The target was the probable endolytic peptidoglycan transglycosylase RlpA from Bacteroidota.

Target sequence: MRLMILTTCIVLSGMCANAQSSKAIKLVDDFKKGIASFYHDKFEGRKTATGEVFDNDKYTAACNTLKLGSYVKVTNTSNGEVVYVRINDRMAKSNNRLIDLASVAAKKLRFQEKGVAKVKVEVVDVEEGKFGIMAQNGKLTPERKNEL

Starting binder sequence: SELEFLENVYKSAYKEYKEVVKTYKKLARKAKREGTEKAKRKAEAWRKMAINEARGLKELKKMIREAEQ

Modelled complex:
Amino acid sequence: MRLMILTTCIVLSGMCANAQSSKAIKLVDDFKKGIASFYHDKFEGRKTATGEVFDNDKYTAACNTLKLGSYVKVTNTSNGEVVYVRINDRMAKSNNRLIDLASVAAKKLRFQEKGVAKVKVEVVDVEEGKFGIMAQNGKLTPERKNEL
Amino acid sequence: SELEFLENVYKSAYKEYKEVVKTYKKLARKAKREGTEKAKRKAEAWRKMAINEARGLKELKKMIREAEQ
Repeated sequence: MRLMILTTCIVLSGMCANAQSSKAIKLVDDFKKGIASFYHDKFEGRKTATGEVFDNDKYTAACNTLKLGSYVKVTNTSNGEVVYVRINDRMAKSNNRLIDLASVAAKKLRFQEKGVAKVKVEVVDVEEGKFGIMAQNGKLTPERKNEL
Repeated sequence: SELEFLENVYKSAYKEYKEVVKTYKKLARKAKREGTEKAKRKAEAWRKMAINEARGLKELKKMIREAEQ
């Protein structure tokens, strides 16, 4: 409701203002901390907020505070494990978690047995996000230029 | 505050857990009536979901206790 009021009242000027504010925050400290969980199997095959079919084997996530299509780096702050995912879904408004991950991402962060984790979420460039997801899929060896 | 945030996460997770348990109980009764493998597998999947939700609640309680320090 409040998000709809922002978009309808000012013709996306609220989003423009948020983007300008995000640029300033990004220069100083551009991350969010919160609780992550993961999708239950009951959501397999349901459509996400972007209209995609949810797949627990794809590196995607639900988040209410980031734009759909954003790429993020998620860090499990307890163990230092990292995963890249694309935001393609929303959670119920009453859900106070920061992010819900596909099971493959929760497995990579090594918190499935606990059910939840404290995480840091950082928005990354599309190129970094796509590369990170490709590397996580295990069929592509990223070329390295660190020896040049 | 971090404590207020964690308590809000716990409250919503607890509500979600109760709904999963309620659904499991309905599916378990249906599986007992029908006796089919399909009905039994569906009930067992929801039982596993309830167990996973309970693990998350336990971990959140731990985080809340640590934040109260």

All structures and effects on binding described here were computed predictions, not measurements.

## Step 1: Glu16Met

With the replacement Glu16Met, the binder was predicted to hold the target more loosely. Glu16, on the binder's first helix, had formed a salt bridge with target Arg97, whereas methionine only grazed that residue. A neutral side chain cannot pair with arginine's positive charge, which probably explained the loss. The starting sequence remained the working design.

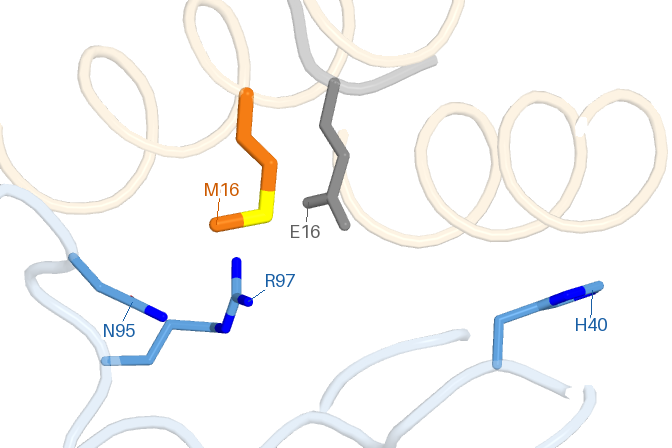
Glu16Met beside target His40, Asn95 and Arg97, with the old side chain in gray, the new one in orange and target residues in blue. These views use one predicted model apiece and draw its polar contacts as dashes; some don't hold up in repeat predictions, and the text doesn't count them.

## Step 2: Glu53Ile

In the computational screen, Glu53Ile was predicted to weaken binding greatly. Glu53, on the second helix, had lain against target His40 and hydrogen-bonded to it. The variant could not be placed reliably on the target, so its contacts were unknown. A branched, nonpolar side chain may have been a poor fit for this polar spot, and Glu53 stayed.

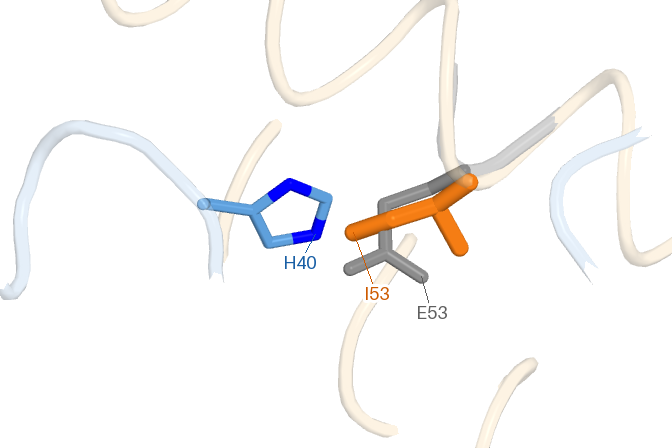
Glu53Ile laid onto the earlier design's pose, with target His40.

## Step 3: Glu59Tyr

Modelling Glu59Tyr suggested much poorer binding. Glu59, on the second helix, had rested against target Lys114 and Val116, but with tyrosine no trustworthy arrangement emerged. The ring may have been too bulky, or the negative charge near the lysine may have mattered. The replacement was dropped.

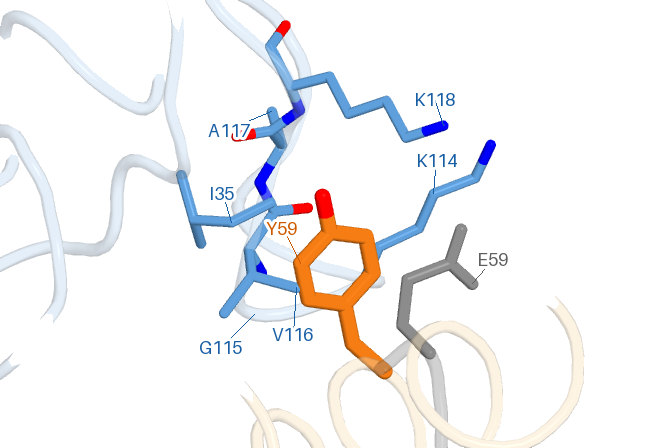
Glu59Tyr laid onto the earlier design's pose, with target Ile35 and Lys114 through Lys118.

## Step 4: Glu53Lys

The binder carrying Glu53Lys was expected to bind more tightly. Position 53 gave up its hydrogen bond and packing with target His40, and the lysine sat near target Arg97, a like charge that would ordinarily repel it. Elsewhere, binder Asn52 gained contact with target Phe38. A small adjustment of the helix may have helped, but the contacts did not clearly explain the gain. Lys53 entered the working design.

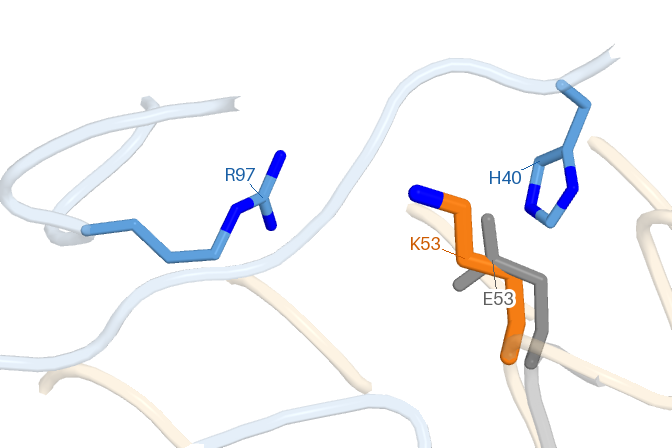
Glu53Lys with target His40 and Arg97.

## Step 5: Leu60Phe

Leu60Phe was predicted to weaken binding sharply. Leu60, on the second helix, had nestled against target Ile35 and Val116, and the phenylalanine variant had no dependable bound position. Both side chains are hydrophobic, so the likelier problem was shape: a broad, rigid ring may not have fitted where leucine did. Leu60 was retained.

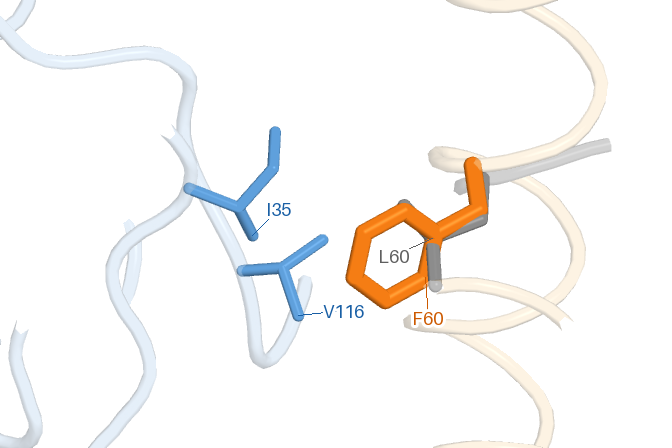
Leu60Phe with target Ile35 and Val116.

## Step 6: Glu2Tyr

The calculations for Glu2Tyr pointed to far poorer binding. Glu2, at the beginning of the first helix, had made a salt bridge with target Lys118. Tyrosine could not supply that charge, and the variant's placement on the target was uncertain. The ion pair may have helped anchor this end of the binder, and the working design kept it.

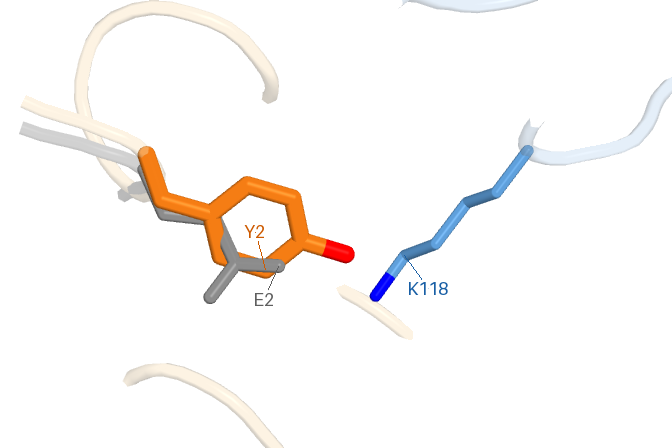
Glu2Tyr laid onto the earlier design's pose, with target Lys118.

## Step 7: Phe5Met

With Phe5Met, the binder was predicted to grip the target more tightly. Phe5, on the first helix, had covered target Gly34 and Ile35. Methionine touched only Ile35, but binder Val9 now also reached target Arg97. The slimmer, more flexible side chain may have let the helix settle better while preserving hydrophobic contact. Met5 joined Lys53 in the working design.

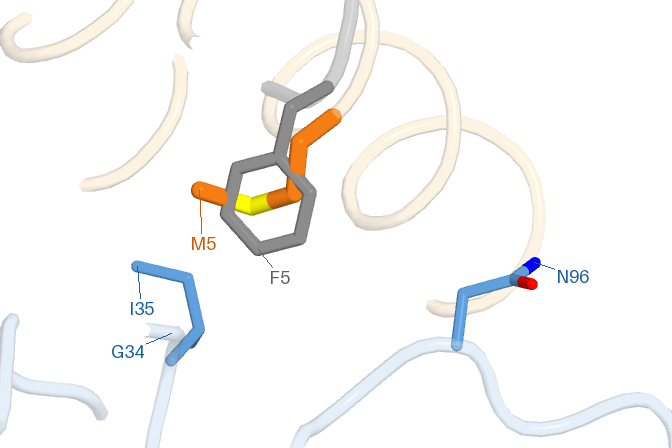
Phe5Met with target Gly34, Ile35 and Asn96.

## Step 8: Met49Gln

In the screen, Met49Gln left predicted binding about the same. Met49, on the second helix, had leaned on target His40 and Lys42, while glutamine kept only the histidine contact. A polar side chain of similar length apparently served about as well, suggesting that the Lys42 contact added little. Met49 stayed.

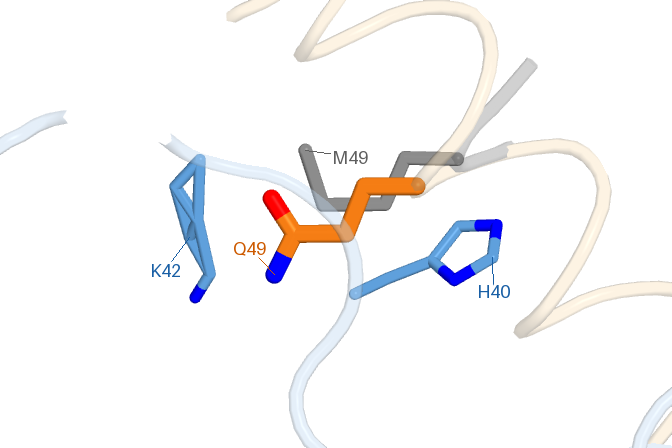
Met49Gln with target His40 and Lys42.

## Step 9: Lys48Met

Modelling Lys48Met suggested essentially unchanged binding. Neither side chain at this second-helix position touched the target consistently, which probably explained why removing the charge mattered little. Binder Asn52, which lay against target His40 in the working design, lost that contact without evident cost. The replacement was not carried forward.

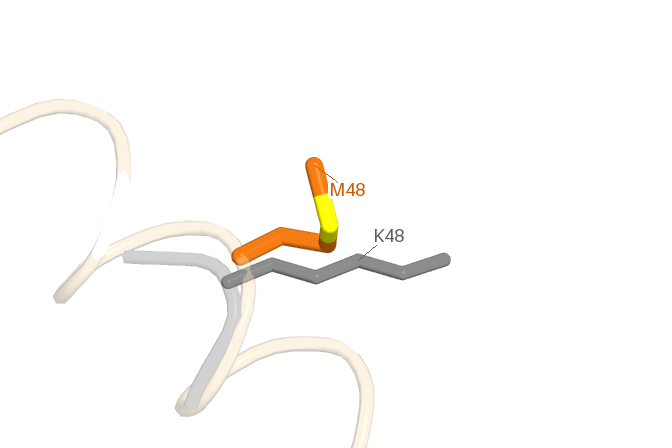
Lys48Met, with no target residue close enough to be drawn.

## Step 10: Lys53Arg

The Lys53Arg variant was expected to bind more loosely. Like lysine, arginine placed a positive charge near target Arg97, so the contacts did not account for the difference. Its broader guanidinium group may have been harder to accommodate. Positive charge alone evidently did not reproduce the benefit of Lys53, which remained.

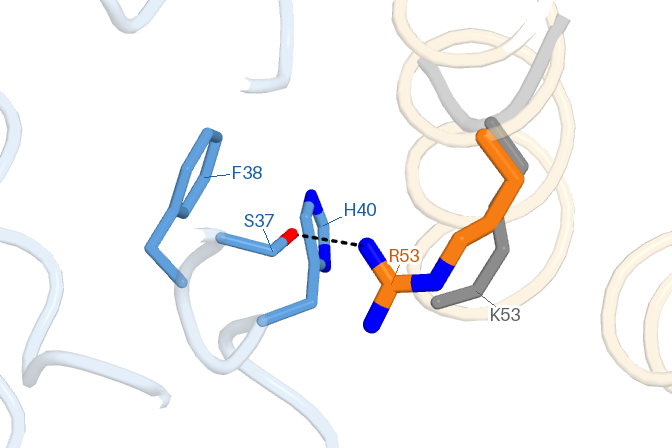
Lys53Arg with target Ser37, Phe38 and His40.

## Step 11: Val9Tyr

Val9Tyr was predicted to weaken binding substantially. Val9, on the first helix, had contacted target Ile35, Asn96 and Arg97, and tyrosine met the same three residues. The partners therefore offered no explanation, though a large ring could have crowded a space suited to compact valine. Val9 was kept.

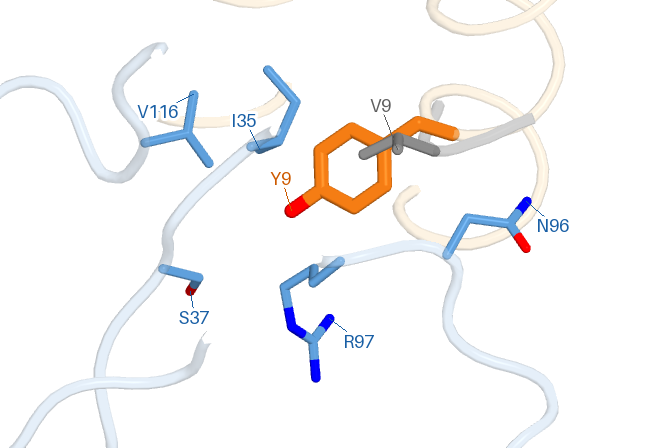
Val9Tyr with target Ile35, Ser37, Asn96, Arg97 and Val116.

## Step 12: Asn52Ile

The calculations for Asn52Ile indicated little change in binding. Asparagine had rested on target His40, whereas isoleucine lay against Phe38. Meanwhile, binder Met49 lost touch with target Lys42, and binder Glu59 with target Val116. The new hydrophobic contact may have roughly offset those losses. The working design retained Asn52.

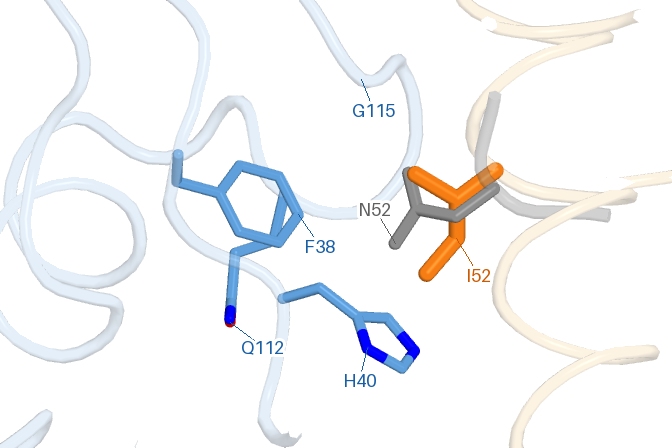
Asn52Ile with target Phe38, His40, Gln112 and Gly115.

## Step 13: Ser12Tyr

With Ser12Tyr, the binder was predicted to attach more loosely. Ser12, on the first helix, had only skimmed the target loop of Ser94, Asn95 and Asn96. Tyrosine pressed against target Ala92, Ser94 and Asn95, but binder Asn8 lost its backbone hydrogen bond with target Asn96. The added bulk seemed to cost more than it gained, and Ser12 stayed.

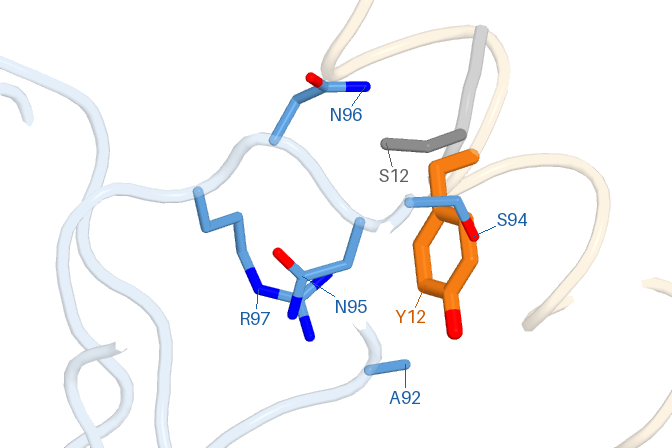
Ser12Tyr with target Ala92 and Ser94 through Arg97.

## Step 14: Leu60Ala

In the screen, Leu60Ala caused a large drop in predicted binding. Alanine lost leucine's contact with target Ile35 and scarcely reached Val116. Binder Met63 picked up contact with Val116, while binder Asn52 left target His40. Together with the phenylalanine result, this suggested that position 60 needed a closely matched size and shape. Leu60 again remained.

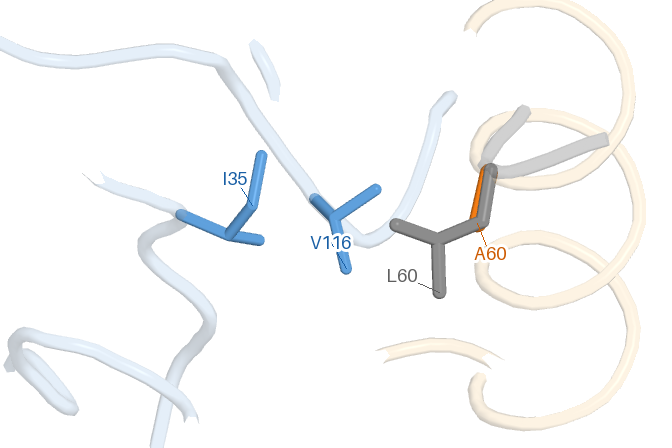
Leu60Ala with target Ile35 and Val116.

## Step 15: Arg55Lys

Modelling Arg55Lys suggested about the same binding. Arg55, on the second helix, had only brushed target Glu113 and Lys114, while lysine formed a salt bridge with Glu113. An ion pair exposed to water can gain little over leaving both charges solvated, which may have been the case here. Arg55 was retained.

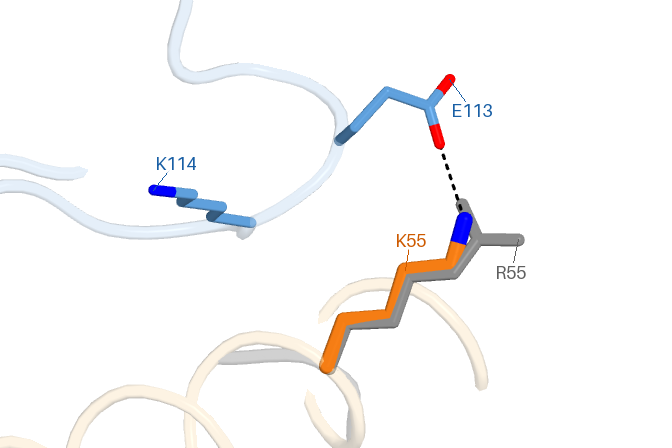
Arg55Lys with target Glu113 and Lys114.

## Step 16: Ser12Leu

The Ser12Leu variant was expected to bind far more loosely. Leucine made firmer contact with target Asn95 than serine had, but the backbone hydrogen bond between binder Asn8 and target Asn96 disappeared again. Binder Lys53 also no longer sat near target Arg97. Both larger residues at position 12 had thus disturbed the same bond, plausibly by crowding the polar loop. Ser12 was kept.

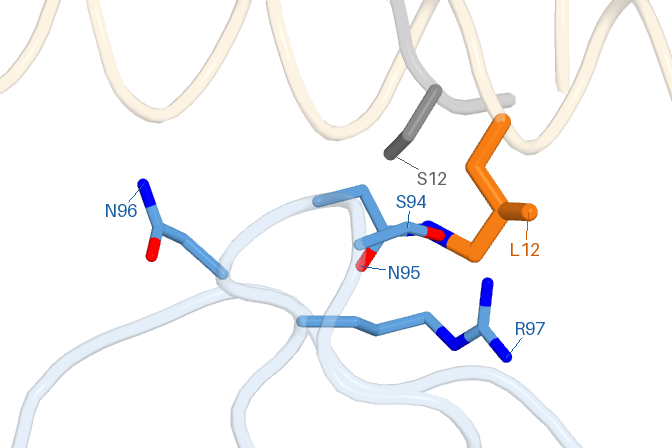
Ser12Leu with target Ser94, Asn95, Asn96 and Arg97.

## The resulting design

The best design combined Phe5Met and Glu53Lys. It was predicted to bind far better than the starting binder, with a confidently modelled interface.

Final binder sequence: SELEMLENVYKSAYKEYKEVVKTYKKLARKAKREGTEKAKRKAEAWRKMAINKARGLKELKKMIREAEQ

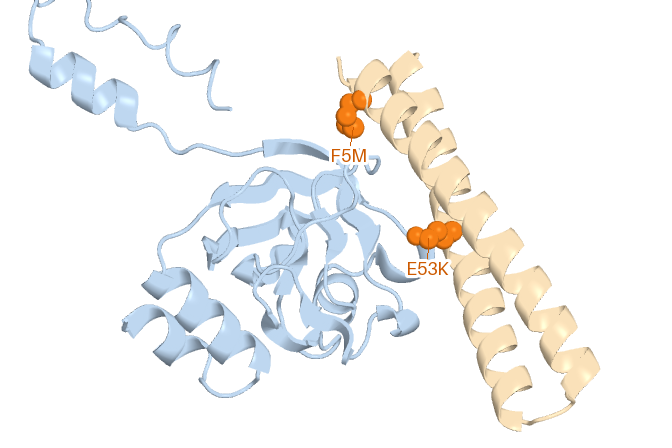
The whole final complex, with the target in pale blue, the binder in pale orange and the side chains that differ from the start as orange spheres.

The predictions favored well-fitted hydrophobic side chains around target Ile35, supplied by binder Met5, Leu6, Val9, Leu60 and Met63. Leu60 also covered target Val116 and tolerated neither alanine nor phenylalanine. Aromatic rings fared worse than the aliphatic residues kept at positions 5, 9 and 60.

Around this patch, the predictions favored glutamates at binder positions 2, 16 and 59, facing target Lys118, Arg97 and Lys114, respectively. A small residue at position 12 appeared to protect the hydrogen bond between binder Asn8 and target Asn96. Lysine was the best residue tried at position 53, for reasons that stayed unclear. Binder Trp46 against target Lys42, and a backbone hydrogen bond between binder Gly56 and target Lys114, also belonged to the final interface but were not tested.

Positions 48, 49, 52 and 55 each accepted the replacement tried, with little predicted effect. The changes to avoid, according to the predictions, were removing the salt bridges to Arg97 and Lys118, misfitting the hydrophobic patch and adding bulk beside the target's Ser94 to Asn96 loop.